# Fitting a minibinder to the strand and helix of a putative nickel-responsive regulator

A histidine midway along an exposed β-strand marks this binding site, offering its backbone to a partner strand and its ring to nearby side chains. It belongs to the target, a putative nickel-responsive regulator from a Candidatus Bathyarchaeota archaeon. The binder is a 78-residue miniprotein.

Target sequence, possibly one domain of the protein: MVSKIIRTSITLPKDLIKELDKFVYSIKSDRSKIIQQAIRNFLSTPHEEEDKVAGSLIVVYNHDEHGLEEELTDIQHKFINLIVSNTHIHLDEYKCMLTIFVRGEFRNIRNMINKIIGKRGVLMVKESLVKI

Starting binder: QIPTSVIDLQYYLAKLVKKEMKRKNKKKRKRRIRRLLKRFQNGNYGDMTVTATITDDDYAIITVTAKGKTSTYIEFIQ

Modelled complex:
């Protein structure tokens, strides 16, 4: 029993409740739990440049692209103060995956992402960031 | 020549493993990588710590750590 729970009432569109209940049933959960998670996820999304954030960047790139790995290393060195750790995996003959765990101001992490995205041979960048 | 950051050192060590991964003979490749990782483990890197292991599932894992920062390379060596 959680003593911090406050009972409240909300109104939602019928089709939205229908979709919610379908999902809740499929994973054997309950409405309140899923709604709480949805609200927490929304509130944790970075909005402002000065927001302190933490999370991960996933970079997939062609390791045969001339000079690219050296350039990616240089970018990481430039932004070293944002980087907690990284992990580098060789996926196949042509692709590597670089995962970078970051912490810092949203503006600076966005600047690092933009420099990475702009490099020839970078195939994909995905980010998962939350406010801290 | 010893890189000055965990990222630079991990990149350098990973390049050595990648070179061995280009060998066509799987048995010879695996043996040379085991030897190479043992050399990494026994090396002296100043204030940086290197761990280099191979898991039972044939993943080579190289981790460089200093001042609360970590850089890791993982390679399936089969």
């Amino acid at each position: 029993m959680v003593s911090k729970i406050i009972r409240t009432s909300i109104t939602l569109p019928k089709d939205l409740i229908k979709e919610l209940d379908k999902f809740v049933y499929s994973i054997k959960s309950d409405r309140s739990k899923i709604i709480q998670q949805a609200i927490r996820n929304f509130l944790s999304t970075p909005h402002e440049e000065e927001d302190k954030v933490a999370g991960s960047l996933i970079v997939v790139y062609n390791h045969d692209e001339h000079g690219l790995e050296e350039e990616l290393t240089d970018i990481q060195h430039k932004f070293i103060n944002l980087i907690v750790s990284n992990t580098h995996i060789h996926l196949d003959e042509y692709k590597c995956m670089l995962t970078i765990f970051v912490r810092g101001e949203f503006r600076n992490i966005r600047n690092m992402i933009n420099k990475i995205i702009g490099k020839r041979g970078v195939l994909m960048v995905k980010e998962s960031l939350v406010k801290i | 020549q010893i890189p000055t950051s965990v990222i630079d050192l991990q990149y350098y060590l990973a390049k050595l493993v990648k070179k061995e991964m280009k060998r066509k003979n799987k048995k010879k490749r695996k043996r040379r990588i085991r030897r190479l990782l043992k050399r990494f483990q026994n090396g002296n890197y100043g204030d940086m710590t290197v761990t280099a292991t191979i898991t039972d599932d044939d993943y080579a894992i190289i981790t460089v750590t200093a001042k609360g920062k970590t850089s890791t390379y993982i390679e399936f060596i089969q």

Nothing here is measured in a laboratory: every structure and outcome is a computer prediction.

In the starting model, binder Thr70, Thr72 and Ile74, on strand 3, form backbone hydrogen bonds with target Val84, Asn86 and His88. Alongside, binder helix 1 sets Ile7 against target Gln76, Ile80 and Ile83, and Tyr11 and Lys18 against target Glu69. Each mutant is made from the running best, initially the starting binder, and compared with it. Mutations always name binder residues.

## The paired strand and its surroundings

Lys69→Leu/Tyr73→Asp is strongly disfavored by the calculation. Binder Lys69 hydrogen-bonds to the backbone of target Ile80 and Ile83, while binder Tyr73 rests on target His88. A leucine side chain cannot donate hydrogen bonds, and aspartate has no ring to lay against histidine. Either loss could explain why the mutant has no reliable placement on the target.

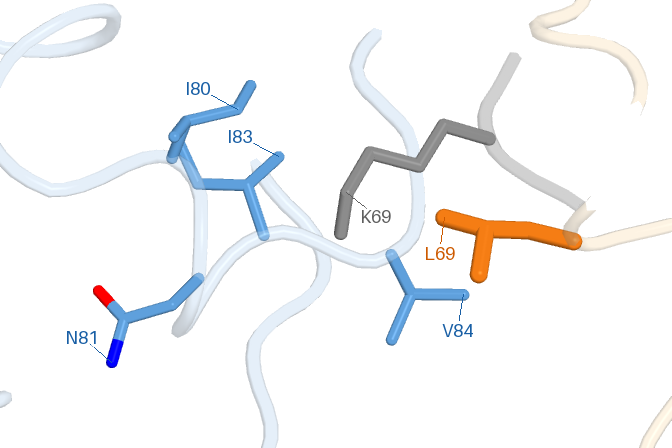
Lys69→Leu, overlaid on the earlier pose near target Ile80 and Ile83, with the old side chain gray, the new one orange and target residues blue. Here and below, any dashes link polar atoms that lie close in one sampled model; the text follows the consensus of the predictions, so the two can differ.

Asp8→Leu/Tyr11→Arg/Ile74→Phe is predicted to diminish binding. Binder Asp8 only grazes the target, but Tyr11 lies against target Glu69 and binder Ile74 against target Ile89. Arginine might seem to suit the glutamate, yet no dependable complex emerges. One possibility is that phenylalanine fits the paired strands less well than β-branched isoleucine.

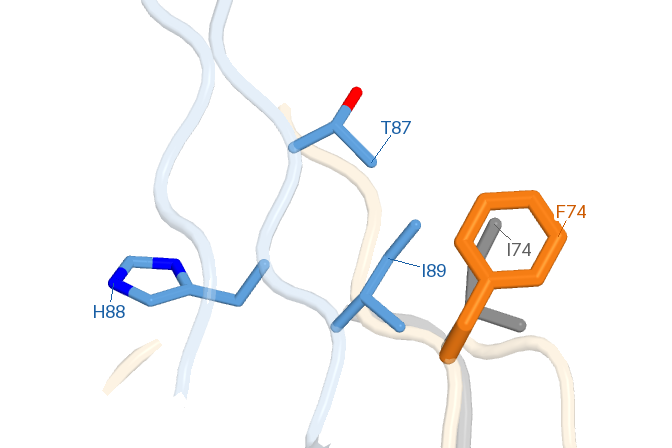
Ile74→Phe beside target Thr87, His88 and Ile89.

For Gly68→Trp/Thr72→Gln/Tyr73→Phe, predicted binding diminishes sharply. Binder Thr72 pairs with the backbone of target Asn86 and His88 and touches target Thr87. Glutamine gives up threonine's strand-favoring branch, and tryptophan may strain the loop that glycine occupies. With the mutant's position uncertain, both remain inferences.

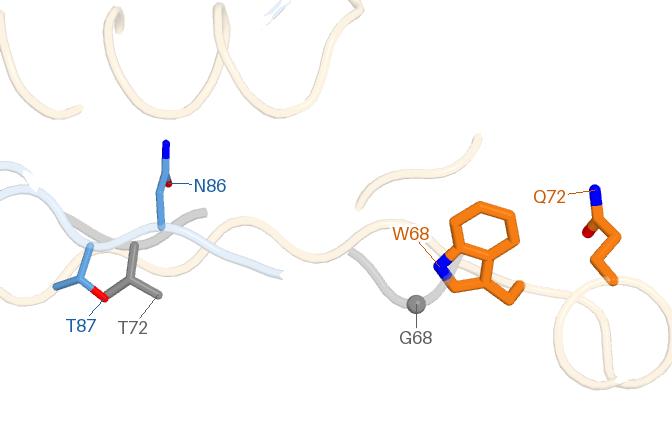
Thr72→Gln and Gly68→Trp, overlaid on the earlier pose near target Asn86 and Thr87.

## Polar contacts along the target helix

Ser5→Asn/Tyr11→His/Lys18→Glu leaves predicted binding about the same. Binder Asn5 gains a hydrogen bond to target His77 and contact with target Ile80, and binder His11 hydrogen-bonds to target Thr73. Meanwhile, the salt bridge from binder position 18 to target Glu69 becomes a meeting of like charges. Gains and losses may cancel, and the mutations are not kept.

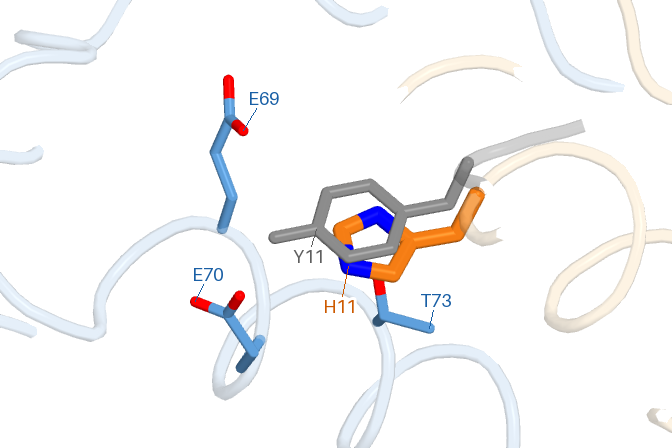
Tyr11→His beside target Glu69, Glu70 and Thr73.

The mutant Asp8→Asn/Lys69→Arg/Glu75→Leu is neither favored nor disfavored. Binder Asn8 hydrogen-bonds to target His77, and binder Leu75 keeps contact with target His90 without glutamate's hydrogen bond. Binder Arg69 loses lysine's bonds to the target backbone and approaches the similarly charged target Arg103. Strand pairing is gained at target His90 and lost at target Val84, apparently an even trade. The starting binder remains the running best.

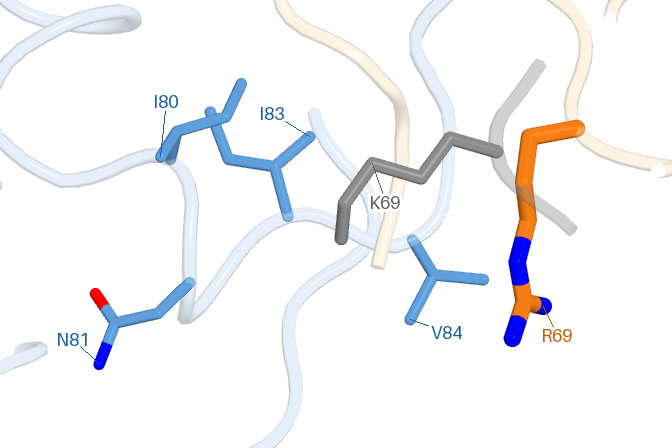
Lys69→Arg near target Ile80, Asn81, Ile83 and Val84.

## Around target Ile80, Ile83 and Asn86

Ser5→His/Thr70→Tyr/Ser71→Gln is predicted to diminish binding greatly. Binder Thr70 pairs with the target backbone, and its neighbor Ser71 hydrogen-bonds to target Asn86. The mutant cannot be placed with confidence, perhaps because larger side chains crowd a stretch where the backbones must come close.

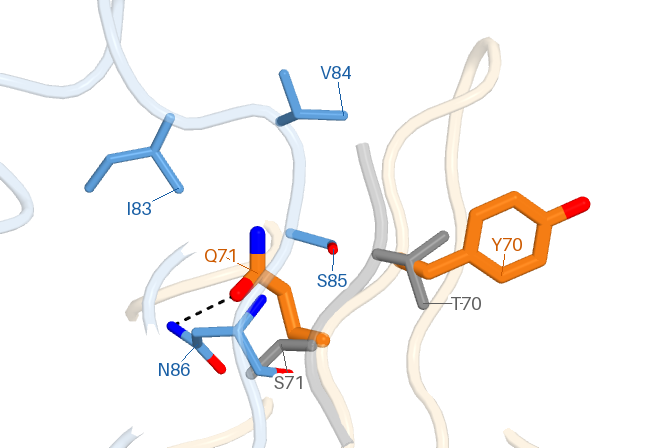
Thr70→Tyr and Ser71→Gln along target Ile83 to Asn86.

Ser5→Thr/Ile7→Pro/Thr72→Ala is heavily disfavored by the calculation, and no clear binding arrangement remains. Proline lacks a backbone NH and may distort helix 1 where Ile7 meets target Ile80 and Ile83. Alanine trims the side chain that touches target Thr87 and is a poorer strand former, so both halves of the interface may suffer.

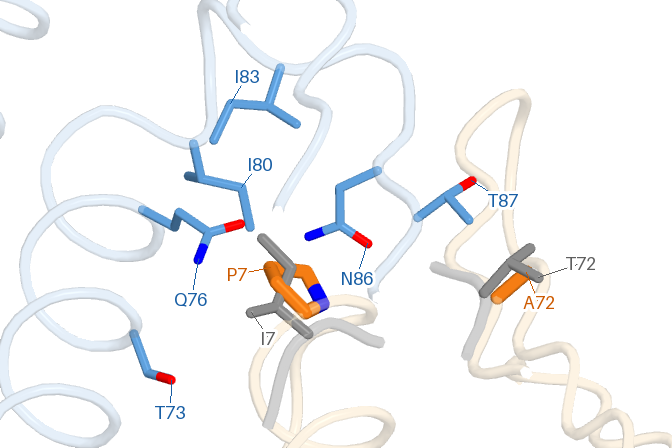
Ile7→Pro and Thr72→Ala near target Gln76, Ile80, Ile83 and Thr87.

With Ile7→Thr/Lys18→Ile/Glu75→Asn, predicted binding falls steeply. Threonine keeps isoleucine's branched shape but brings a hydroxyl to a largely nonpolar patch. The other mutations remove the salt bridge to target Glu69 and shorten the side chain bonded to target His90. No trustworthy pose is available to separate these effects.

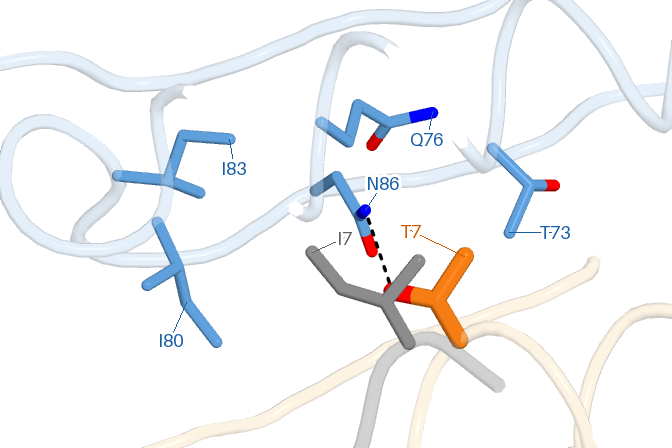
Ile7→Thr beside target Gln76, Ile80 and Ile83.

Ile7→Leu/Ser71→Asn is disfavored by the calculation. Leucine preserves the nonpolar character facing target Ile80 and Ile83, and asparagine could in principle still hydrogen-bond to target Asn86. Even so, the modelled complex becomes uncertain, suggesting that exact shape matters at one or both positions.

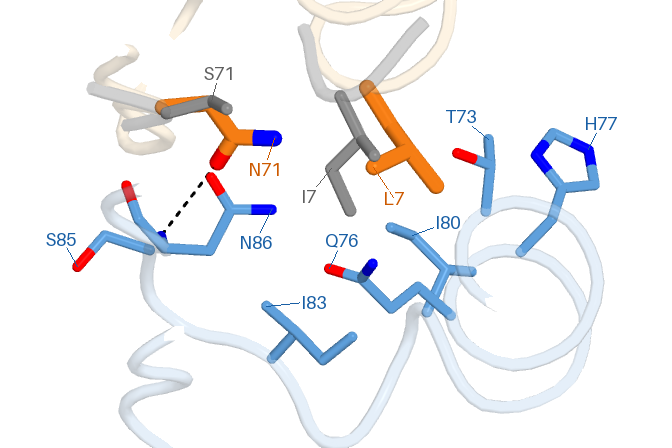
Ile7→Leu and Ser71→Asn near target Ile80, Ile83, Ser85 and Asn86.

The combination Ile7→Tyr/Tyr11→Lys/Ile74→Tyr is predicted to diminish binding. Lysine offers a complementary charge to target Glu69, but the mutant finds no convincing fit. The new tyrosines may be too bulky for the places isoleucine fills, against target Ile80 and Ile83 on one side and target Ile89 on the other.

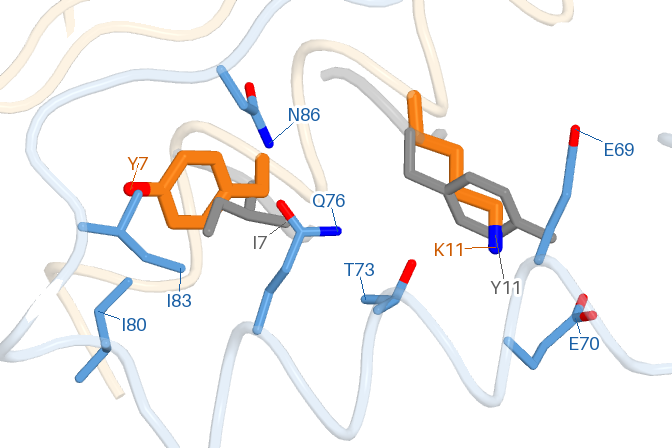
Ile7→Tyr and Tyr11→Lys near target Glu69, Thr73, Ile80 and Ile83.

## The target histidines and their neighbors

Ser5→Asn/Lys69→Ala/Glu75→Lys is disfavored, and its placement is unresolved. Alanine cannot make the side-chain bonds that binder Lys69 forms with the target backbone, and binder position 75 reverses charge beside target His90. Since Ser5→Asn also appears in a neutral mutant, the other two mutations are the likelier causes.

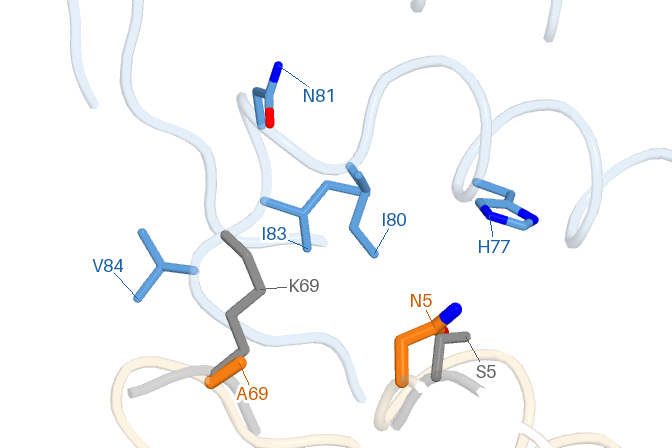
Lys69→Ala and Ser5→Asn near target His77, Ile80 and Ile83.

Asp8→Glu/Gln10→Lys/Lys18→Asp is predicted to boost binding greatly and becomes the running best. Each new side chain meets a target histidine. Binder Glu8, one methylene longer than aspartate, reaches target His77. Binder Lys10 lies against target His88 and hydrogen-bonds to it, where glutamine made only glancing contact. Binder Asp18 gives up the salt bridge to target Glu69 and touches target His90.

Nearby contacts shift too: binder Ile7 trades target Ile80 for target Thr73, and binder Tyr73 replaces Glu75 against target His90. Histidine can donate or accept hydrogen bonds, so polar partners of suitable length plausibly help, though no single mutation can take the credit.

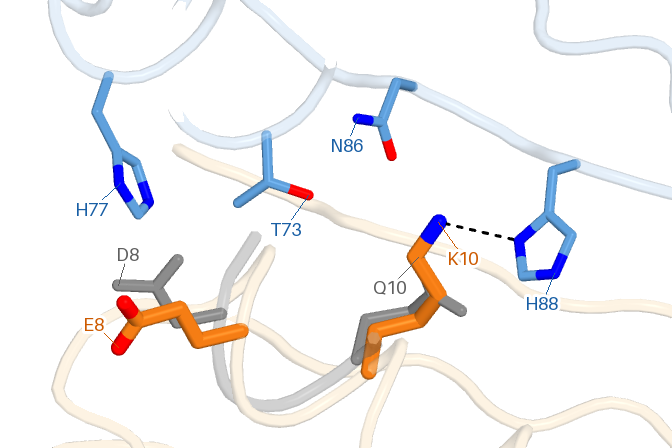
Gln10→Lys and Asp8→Glu near target Thr73, His77, Asn86 and His88.

On this new background, Thr70→Trp/Ser71→His/Thr72→Gln is strongly disfavored. All three original residues hydrogen-bond to target Asn86, the threonines through their backbones. Backbone bonds need no particular side chain, but they do need a well-aligned strand. Enlarging three consecutive residues may spoil that alignment, consistent with the lack of a credible pose.

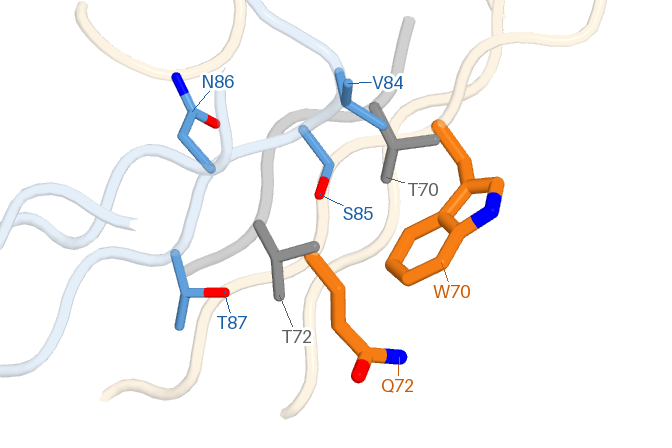
Thr72→Gln and Thr70→Trp along target Val84 to Thr87.

Ser5→Asn/Tyr11→His/Glu75→Arg is favored by the calculation, and all three mutations are carried forward. Binder Asn5 now touches target Ile80, and binder Arg75 lies against target His90, which glutamate scarcely reached. Binder His11 keeps contact with target Glu69 and adds target Thr73, giving up tyrosine's contacts with target Tyr61 and His88. Binder Glu8 gains a hydrogen bond to target His77, while binder Lys10 leaves target His88.

The first two mutations appeared earlier in a neutral mutant. It is tempting to credit arginine, but the background differs as well, so its effect is not isolated.

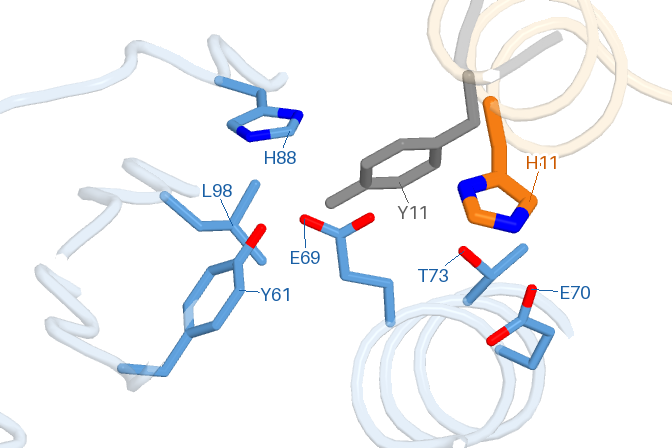
Tyr11→His among target Tyr61, Glu69, Thr73 and His88.

For Asp18→Asn/Lys69→Phe/Ser71→Asn, the calculation predicts greatly diminished binding and gives no settled complex. Neutralizing binder Asp18 should ease repulsion from target Glu69. Any such benefit seems outweighed by losing lysine's bonds to the backbone of target Ile80 and Ile83, by enlarging the serine beside target Asn86, or both.

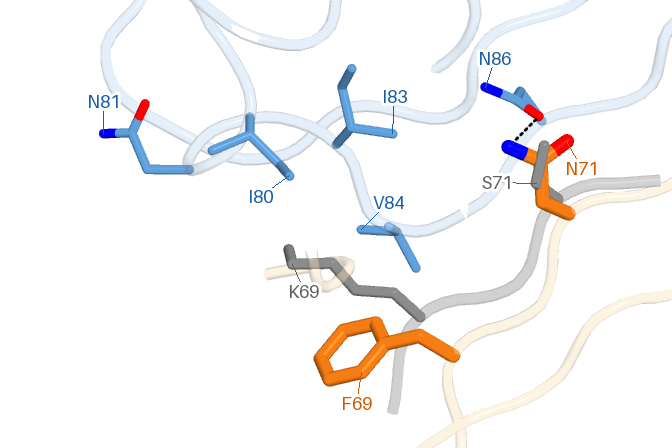
Lys69→Phe and Ser71→Asn near target Ile80, Ile83 and Asn86.

## The rim and the scaffold behind it

Ile2→Pro/Ala66→Gly is predicted to boost binding, and the mutant becomes the running best. Neither binder position, one in a loop and one in strand 2, holds a lasting contact with the target before or after. The contacts do not explain this gain.

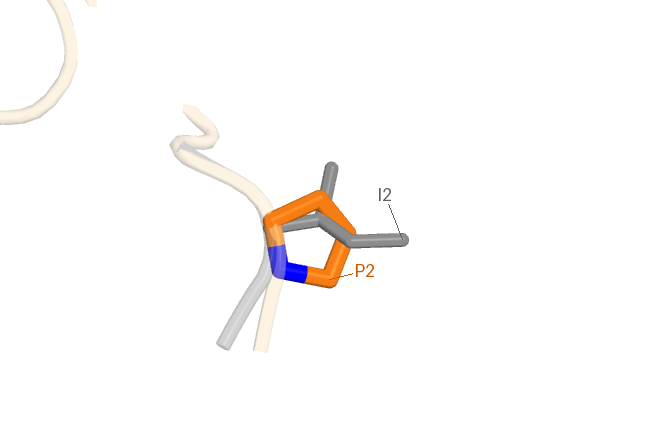
Ile2→Pro, with no target residue close enough to draw.

Asp18→Glu/Phe40→Ile/Lys67→Gly is predicted to diminish binding. Binder Glu18 keeps the hydrogen bond to target His90 and no longer sits close to target Glu69, but loses aspartate's contact with target His63. Binder Tyr73 also slips off target His90. The longer acid may fit this corner less well, although the other two mutations, which make no steady contact, could act through the binder's fold.

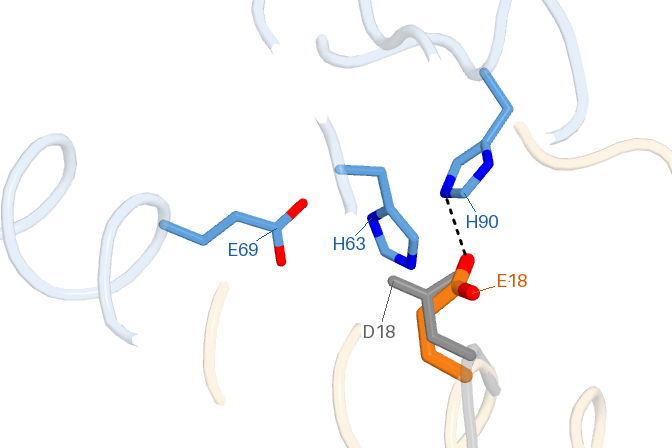
Asp18→Glu beside target His63, Glu69 and His90.

## Side chains over the target strand

Ile7→His/Arg75→Ser is strongly disfavored by the calculation. Binder His7 still touches target Gln76 and Ile80 and adds a hydrogen bond to target Asn86, but loses target Ile83. Binder Ser75 hardly reaches target His90, and binder Glu8 lets go of target His77. New hydrogen bonds also form to target Glu70 and His90, yet they apparently cannot make up for the lost packing.

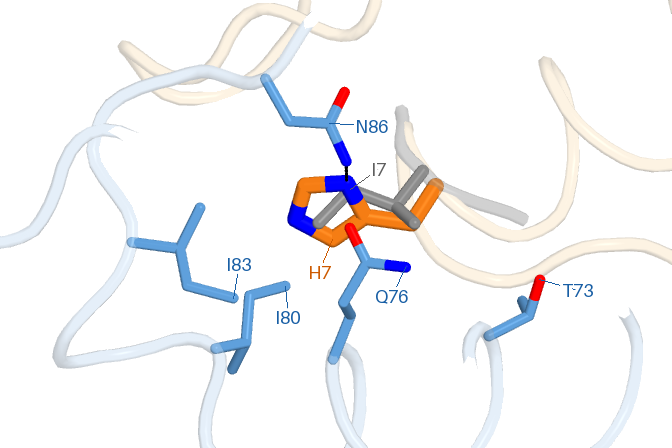
Ile7→His beside target Gln76, Ile80, Ile83 and Asn86.

With Lys15→Arg/Ser71→Thr/Tyr73→Thr, predicted binding diminishes sharply and the pose becomes unreliable. Arginine could in principle preserve the salt bridge from binder Lys15 to target Glu70. The threonines suit a strand, but one adds a methyl group beside target Asn86 and the other removes the ring spanning target His88 and His90. Strand preference alone seems insufficient.

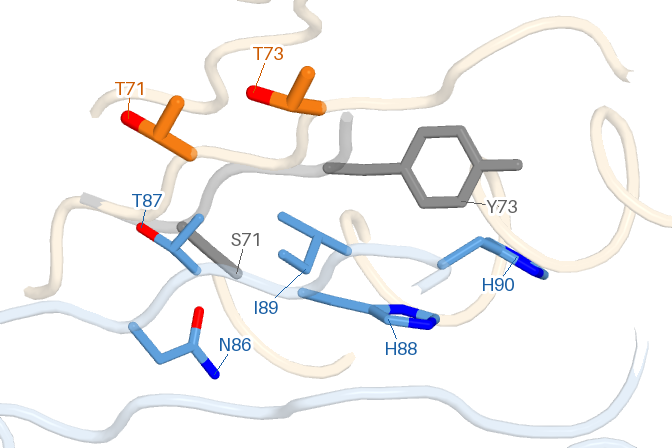
Tyr73→Thr and Ser71→Thr, overlaid on the earlier pose along target Asn86 to His90.

## The whole interface

The overall best design carries Ile2→Pro/Ser5→Asn/Asp8→Glu/Gln10→Lys/Tyr11→His/Lys18→Asp/Ala66→Gly/Glu75→Arg. The calculation strongly favors it over the starting binder and models its interface with confidence.

Final binder: QPPTNVIELKHYLAKLVDKEMKRKNKKKRKRRIRRLLKRFQNGNYGDMTVTATITDDDYAIITVTGKGKTSTYIRFIQ

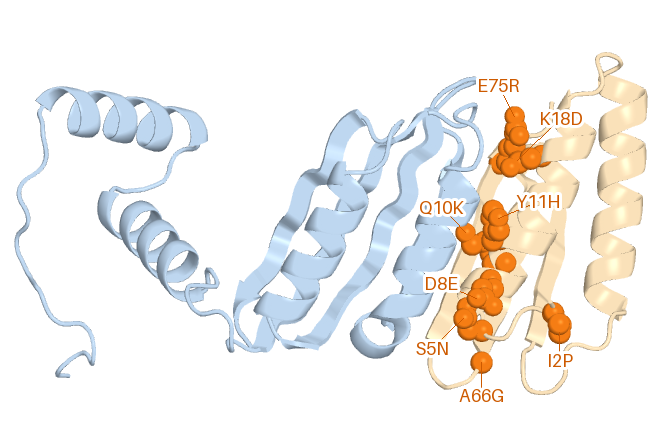
The final complex, with the target pale blue, the binder pale orange and side chains that differ from the start as orange spheres.

Because every mutant combines mutations, preferences at single positions are inferences. The predictions favor a binder strand paired with target Val84 to His88, with β-branched Thr70, Thr72 and Ile74, a small Ser71 to bond with target Asn86, and Tyr73 across target His88 and His90. They also favor lysine at binder position 69, reaching the target backbone, and isoleucine at binder position 7, against target Ile80 and Ile83.

Around this core, the favored designs offer polar side chains of suitable reach: binder Glu8 to target His77, binder Asp18 and Arg75 to target His90, binder His11 to target Glu69 and Thr73, and binder Lys15 to target Glu70. A salt bridge to target Glu69 appears dispensable.

On the binder, the predictions argue against bulkier residues at positions 70 to 72 and 74, nonpolar residues at position 69, and replacing Ile7, Ser71 or Tyr73, where even close chemical relatives appear only in disfavored mutants.